# Mutating a nanobody against UPF0235 protein EKL02_04625

The binder covers a helical patch and its neighbouring loops on UPF0235 protein EKL02_04625 from Burkholderiales, where nonpolar side chains lie among charged ones.

Target sequence: MSRKEGKPATACLRLQVQVMPNAKRTGVAGMHGDALKIRLQAQPVEGKANEALVRFVADALALPKSAVAVSHGATSRRKLLEIVAPGMTTESVREALLARANAE

Starting nanobody: QVQLVESGGALVQPGGSLRLSCAASGFTVRSYSMRWYRQAPGKEREWVAGMIAYSSITSYEDSVKGRFTISRDDARNTVYLQMNSLKPEDTAVYYCNVFIRPNYWGQGTQVTVSS

Predicted structure:
């Protein structure tokens, strides 16, 4: 079996997110269970919501857009994000995003 | 109005150091995620470093990790990029960026690393 185009092992954070589309403004809205709630202005059209989510999270974490991807739940409000952010933990990322929500 | 003004770009020899500054107005730098990007001639703008709002959490592009340090001075409302062990491939216009939906950019500051 060929390992033809193996990607380098990259440390990825996994962040569970609950998306709230059609919001007045994009931002972090707290927790829903163990998932971070994120409001999106984007229409609830599958590709648009995912694009807006990825863009918002990358921008909020001061990362390039390419560092964030939806790995599971592309058609669901409950989504799993993979984030390439060496030196961070899922806990520290969640805390940073929640702190921004509280200040806003 | 939101404004970012970069400064500190210069011509330096390989192995040298520079500190870039991004003076911000119209917002408080602590409250928003800040990034440095760079653009070499004929290339697309690439992400260099970032600092997350309300924290000291930082991240770096692989080729600059260990050489560059992003920092924030809340009292001066300024973000810095300390660049050590500079190489010719670091030659670029460096841009400061803030995410306040939309993103805002400065005009850039030129860094040239050559003998």
């Amino acid at each position: 079996m060929s390992r033809k185009e193996g990607k380098p092992a990259t440390a990825c954070l996994r962040l569970q997110v609950q998306v709230m589309p059609n919001a007045k403004r994009t931002g972090v809205a707290g927790m829903h269970g163990d998932a971070l709630k994120i409001r999106l202005q984007a229409q609830p059209v599958e590709g648009k919501a995912n694009e807006a989510l990825v863009r918002f999270v990358a921008d909020a974490l001061a990362l390039p857009k390419s560092a964030v991807a939806v790995s599971h739940g592309a058609t669901s409000r409950r989504k799993l994000l993979e984030i390439v952010a060496p030196g961070m933990t899922t806990e520290s990322v969640r805390e940073a995003l929640l702190a921004r929500a509280n200040a806003e | 109005q939101v404004q970012l003004v970069e400064s500190g770009g210069a011509l330096v020899q390989p192995g040298g150091s520079l500190r870039l500054s991004c003076a911000a107005s119209g917002f408080t730098v602590r409250s928003y995620s800040m990034r440095w990007y760079r653009q070499a001639p004929g290339k697309e703008r690439e992400w260099v470093a970032g600092m997350i709002a309300y924290s000291s959490i930082t991240s770096y592009e692989d080729s600059v990790k260990g050489r560059f340090t992003i920092s924030r001075d809340d009292a001066r409302n300024t973000v810095y990029l300390q660049m050590n062990s500079l190489k010719p491939e670091d030659t670029a216009v460096y841009y400061c960026n803030v995410f306040i939906r939309p993103n805002y950019w400065g005009q850039g500051t030129q860094v040239t690393v050559s003998s």

Numbering is sequential along each chain and follows no antibody scheme. All structures and binding effects here are computed, not measured. Each mutant is made from and compared with the reference, the best design so far.

## S33L + R101N

In the binder, CDR1's S33 hydrogen-bonds to the target's A60 backbone and touches A62, while CDR3's R101 contacts target R25 and T26. Would ordering S33L + R101N give a better binder?

Prediction: No, a far worse one, with no reliable pose. Leucine cannot keep serine's side-chain hydrogen bond, though either mutation could be responsible.

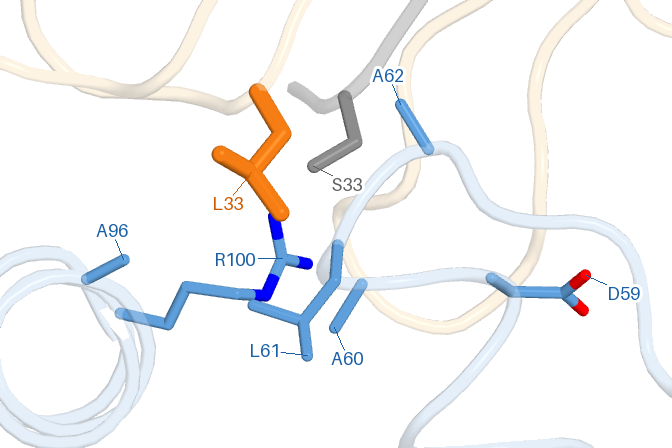
S33L near target A60 and A62, with the old side chain gray, the new one orange and target residues blue. Each close-up shows one of several predicted models, with close polar atoms joined by dashes; a bond that most other predictions lack is treated as absent in the text.

## S31Q + R35M + F99R

Binder S31 grazes target R100. R35, in CDR1, salt-bridges target D59, touches A62 and hydrogen-bonds to the L63 backbone. F99, in CDR3, lies against target F56, D59, A60 and R100. How does S31Q + R35M + F99R affect binding strength?

Prediction: It decreases. Q31 makes no lasting contact, and M35 keeps only target A62. R99 takes over the salt bridge to target D59, apparently without compensating for the lost hydrogen bonds and aromatic packing.

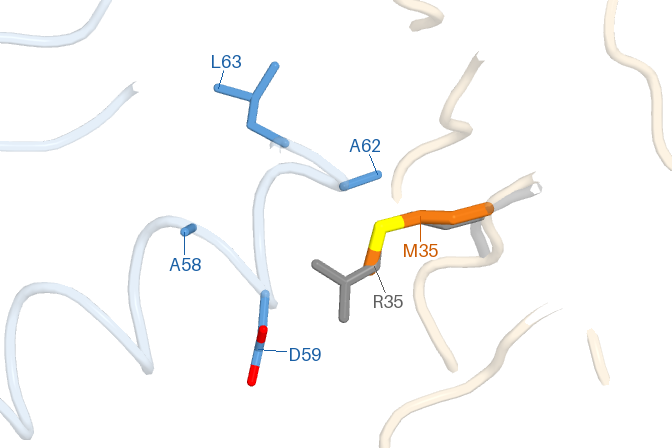
R35M beside target D59, A62 and L63.

## S33D + Y54M + S59K

Binder S33 bonds to the target's A60 backbone. In CDR2, Y54 rests on target A103, and S59 brushes A62 and L63. Does S33D + Y54M + S59K compromise binding?

Prediction: Yes, severely, and no dependable pose emerges. Aspartate may fit poorly near a backbone carbonyl and the acidic target D59, but its effect is not isolated.

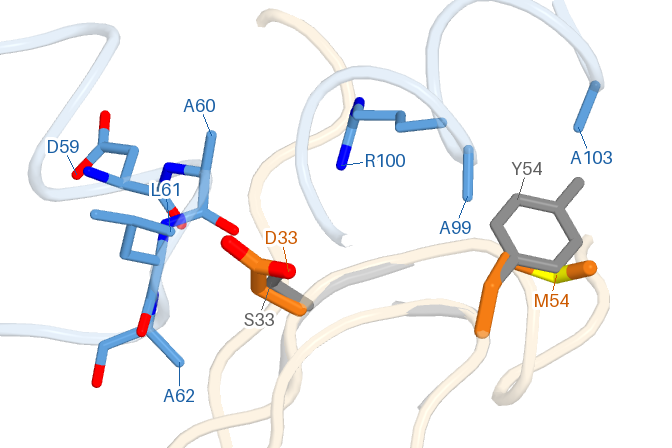
S33D + Y54M overlaid on the reference pose, near target A60, A62 and A103.

## S33G + Y54F + F99D

Binder S33 meets target A60, Y54 meets A103, and F99 covers F56 and its neighbours. Would S33G + Y54F + F99D be an improvement?

Prediction: No, it is a worse binder. F54 retains target A103, but G33 loses the hydrogen bond. D99 gains a salt bridge to target R55 while giving up most of the ring's packing and approaching the like-charged D59, probably a poor trade.

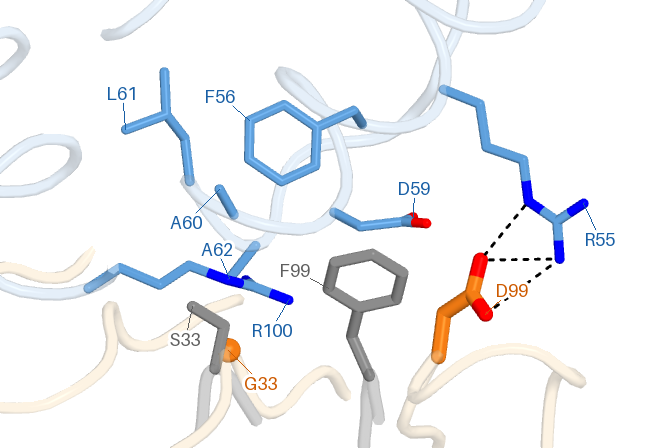
F99D + S33G near target R55, F56, D59 and A60.

## R35H + F99W + R101N

Binder R35 and F99 both contact target D59, and R101 lies against R25. What does R35H + F99W + R101N do to binding strength?

Prediction: It falls sharply, leaving the pose uncertain. Histidine lacks arginine's reach and dependable charge, and tryptophan may be too large, but their effects cannot be separated.

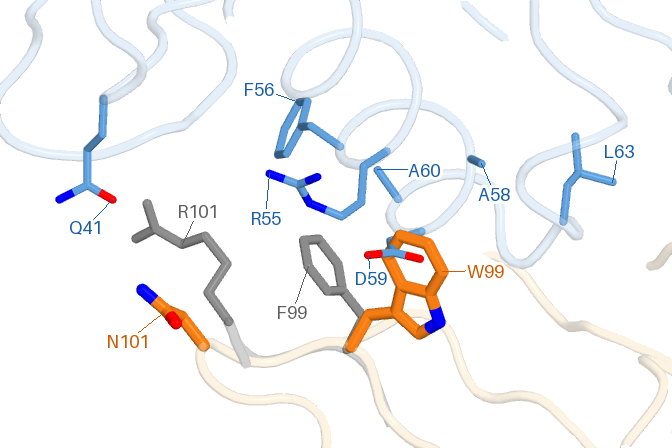
F99W + R101N overlaid on the reference pose, near target F56, D59 and A60.

## R35N + S59F

Binder R35 pairs with target D59, while binder S59 only skims A62 and L63. Is binding compromised by R35N + S59F?

Prediction: Yes, badly, with no convincing pose. Neutral asparagine cannot form the salt bridge, and phenylalanine may crowd the target loop.

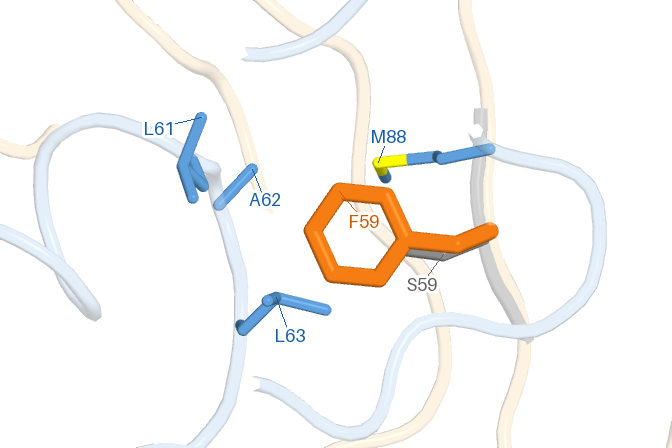
S59F overlaid on the reference pose, beside target A62, L63 and M88.

## R35G + M51R + Y54F

Binder R35 spans target D59, A62 and L63, CDR2's M51 grazes A62, and Y54 touches A103. Is R35G + M51R + Y54F worth ordering?

Prediction: No, it binds far worse and has no trustworthy pose. Glycine removes the entire side chain at 35, and an arginine at 51 seems unable to stand in for it.

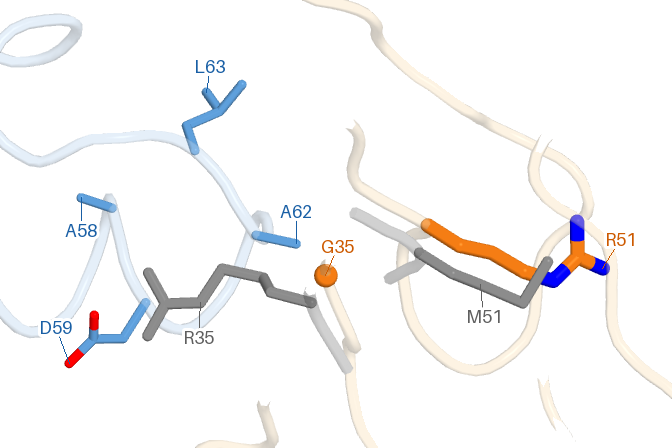
R35G + M51R near target D59, A62 and L63.

## R30G + I52V + Y54G

CDR1's R30 has no lasting target contact. CDR2's I52 sits against target L61 and M88, and Y54 against A103. How does binding strength respond to R30G + I52V + Y54G?

Prediction: It increases, and this mutant becomes the reference. V52 keeps target L61 alone, neither glycine makes steady contact, and binder F99 loses its backbone hydrogen bond to target R100. The contacts do not explain the gain; smaller side chains may let the loops settle more easily.

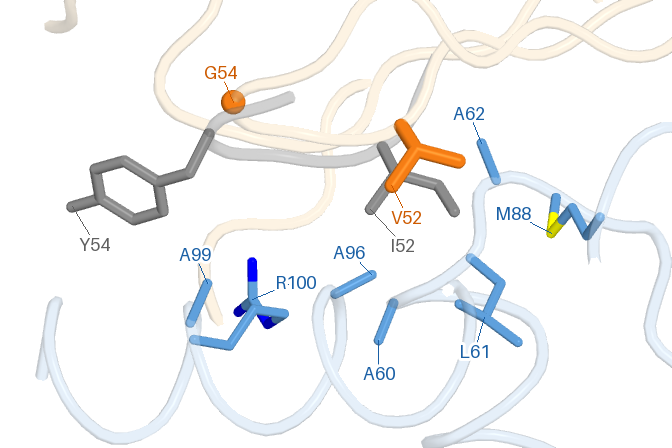
I52V + Y54G near target L61, M88 and A96.

## R35L + V52W + F99L

Binder R35 pairs with target D59, V52 touches L61, and F99 covers F56 and A60. Does R35L + V52W + F99L weaken binding?

Prediction: Yes, greatly, and no pose is reliable. The salt-bridging charge and the ring at 99 both go, while tryptophan may overfill the space beside target L61.

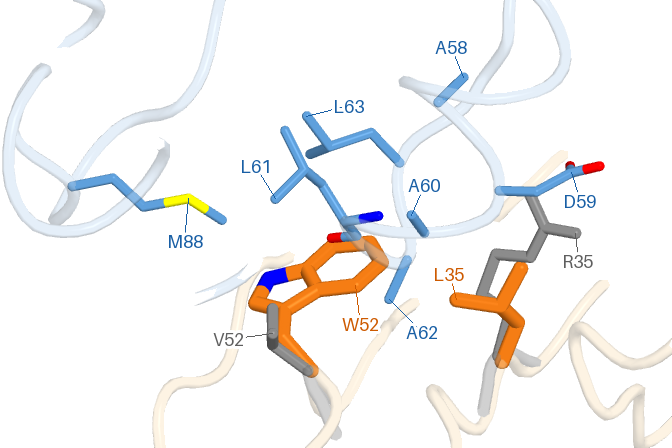
V52W + R35L overlaid on the reference pose, near target D59, L61 and M88.

## F99V + R101D

Binder F99 contacts target F56, D59, A60 and R100. R101 touches target R25, bonds to the T26 backbone and, in this reference, salt-bridges E104. Would F99V + R101D give a better binder?

Prediction: No, a worse one. V99 reaches only target D59. Although aspartate could complement target R25, D101 makes no steady contact. Both replacements are probably too short.

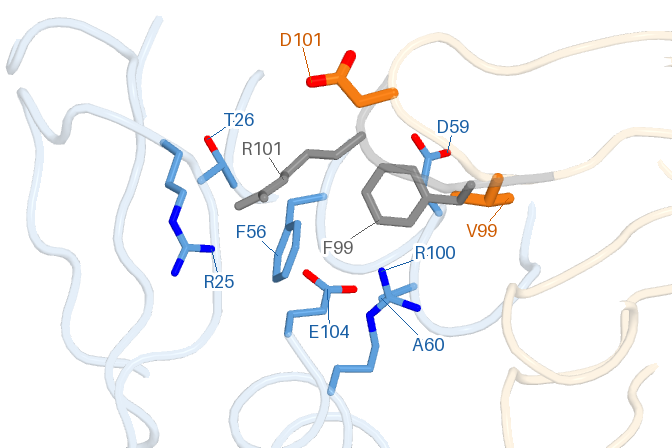
F99V + R101D near target R25, F56, D59 and E104.

## R35K + S59W

Binder R35 bonds to both target D59 and the L63 backbone, while binder S59 brushes A62 and L63. What is the impact of R35K + S59W on binding strength?

Prediction: It drops steeply. K35 keeps the salt bridge but loses the backbone bond. W59 bonds to the target's L61 backbone and contacts A62, L63, A85, P86 and M88, while binder F99 regains its bond to R100 but leaves A60. Arginine's branched tip may matter beyond its charge, or tryptophan may displace the binder.

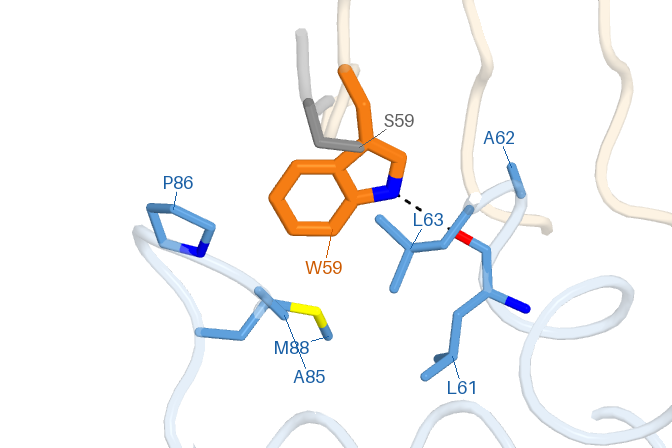
S59W beside target L61, L63, P86 and M88.

## S33W + G50N

Binder S33 and CDR2's G50 both lie by target A62, with S33 also bonding to A60. Does binding suffer with S33W + G50N?

Prediction: Yes, heavily, and the pose is unresolved. Both mutations add bulk where there is probably little room.

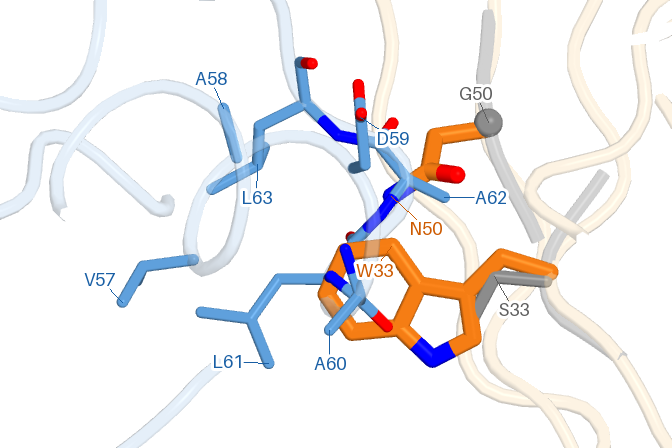
S33W + G50N overlaid on the reference pose, near target A60, L61 and A62.

## I57M + F99D

CDR2's I57 rests on target M88, and binder F99 on F56 and its neighbours. Would ordering I57M + F99D improve on the reference?

Prediction: No, it is a weaker binder. M57 keeps target M88 and adds S92. D99 again pairs with target R55 but sits near D59, and binder N103 loses its hydrogen bond to D59. The new salt bridge seems a poor substitute for the ring.

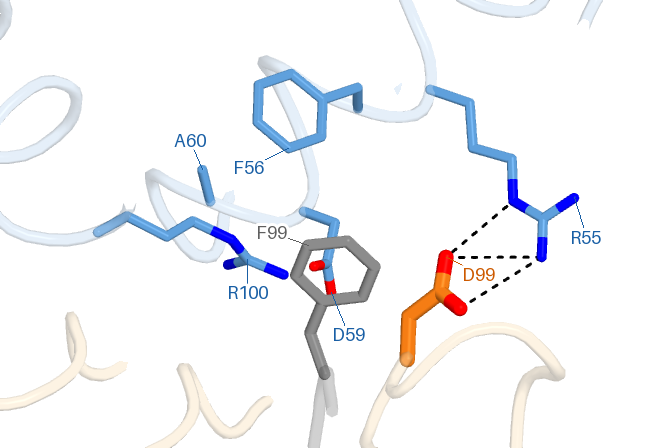
F99D among target R55, F56, D59 and A60.

## R35E + M51W + F99L

Binder R35 pairs with target D59, M51 grazes A62, and F99 covers F56 and A60. How does R35E + M51W + F99L change binding strength?

Prediction: It decreases greatly, with no credible pose. Glutamate would turn attraction to target D59 into repulsion, though the other mutations may contribute.

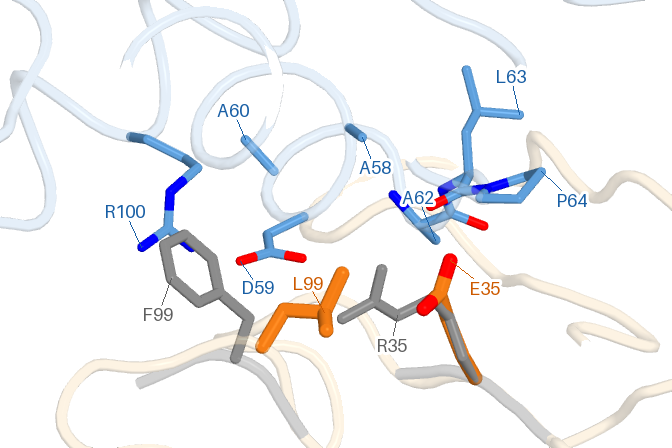
F99L + R35E overlaid on the reference pose, near target D59, A60 and L63.

## S33N + F99L

Binder S33 and F99 both contact target A60, through a hydrogen bond and packing respectively. Does S33N + F99L compromise binding?

Prediction: Yes, severely, and no firm pose remains. Asparagine stays polar and leucine stays hydrophobic, which suggests that size and shape matter at one or both positions.

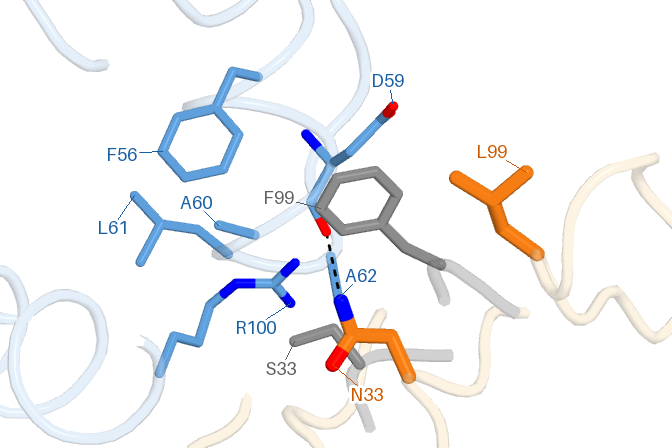
S33N + F99L near target F56, A60 and A62.

## M34T + P102D

CDR1's M34 just brushes target A62, and CDR3's P102 has no lasting target contact. Would M34T + P102D give a better binder?

Prediction: Yes, a better one, which becomes the reference. Neither position gains a contact, but the backbone of binder I100 now hydrogen-bonds to target R100. Replacing proline may free CDR3 to shift, though neither mutation is tested alone.

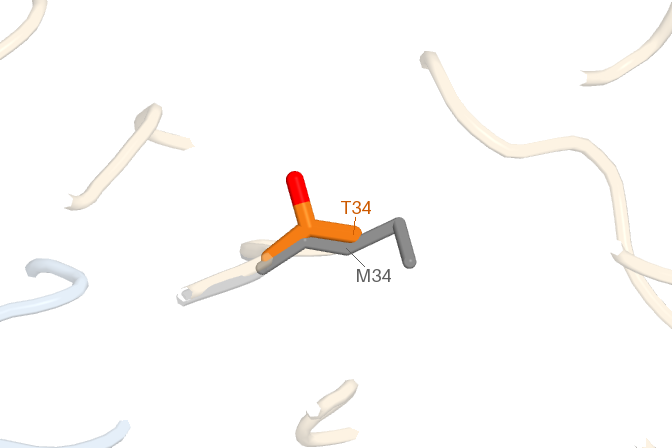
Close-up of M34T, with no target residue near enough to draw.

## What this target wants

The best design carries R30G + M34T + I52V + Y54G + P102D. It has a confidently modelled interface and is predicted to bind far better than the start.

Final nanobody: QVQLVESGGALVQPGGSLRLSCAASGFTVGSYSTRWYRQAPGKEREWVAGMVAGSSITSYEDSVKGRFTISRDDARNTVYLQMNSLKPEDTAVYYCNVFIRDNYWGQGTQVTVSS

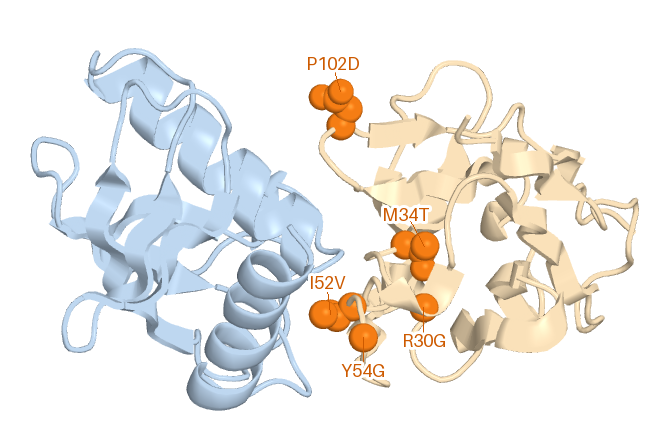
The final complex, with the target pale blue, the binder pale orange and mutated side chains as orange spheres.

The predictions favor a binder with arginine at 35, reaching target D59 and the L63 backbone, a small serine at 33 bonding to A60, and phenylalanine at 99 covering F56, D59, A60 and R100. Every mutant altering these positions fares worse, although each carries other mutations too.

Around this core, the models favor binder V52 and I57 as aliphatic partners for target L61 and M88, and a long R101 against R25. Framework W47, which contacts target A62, L63 and P64, and binder N103, which bonds to D59, are retained but untested.

The predicted gains come from mutations at the edges of the interface. The results argue against extra bulk at binder positions 33, 50 to 52 and 59, against losing arginine at 35, and against trading the ring at 99 for a charged or smaller side chain.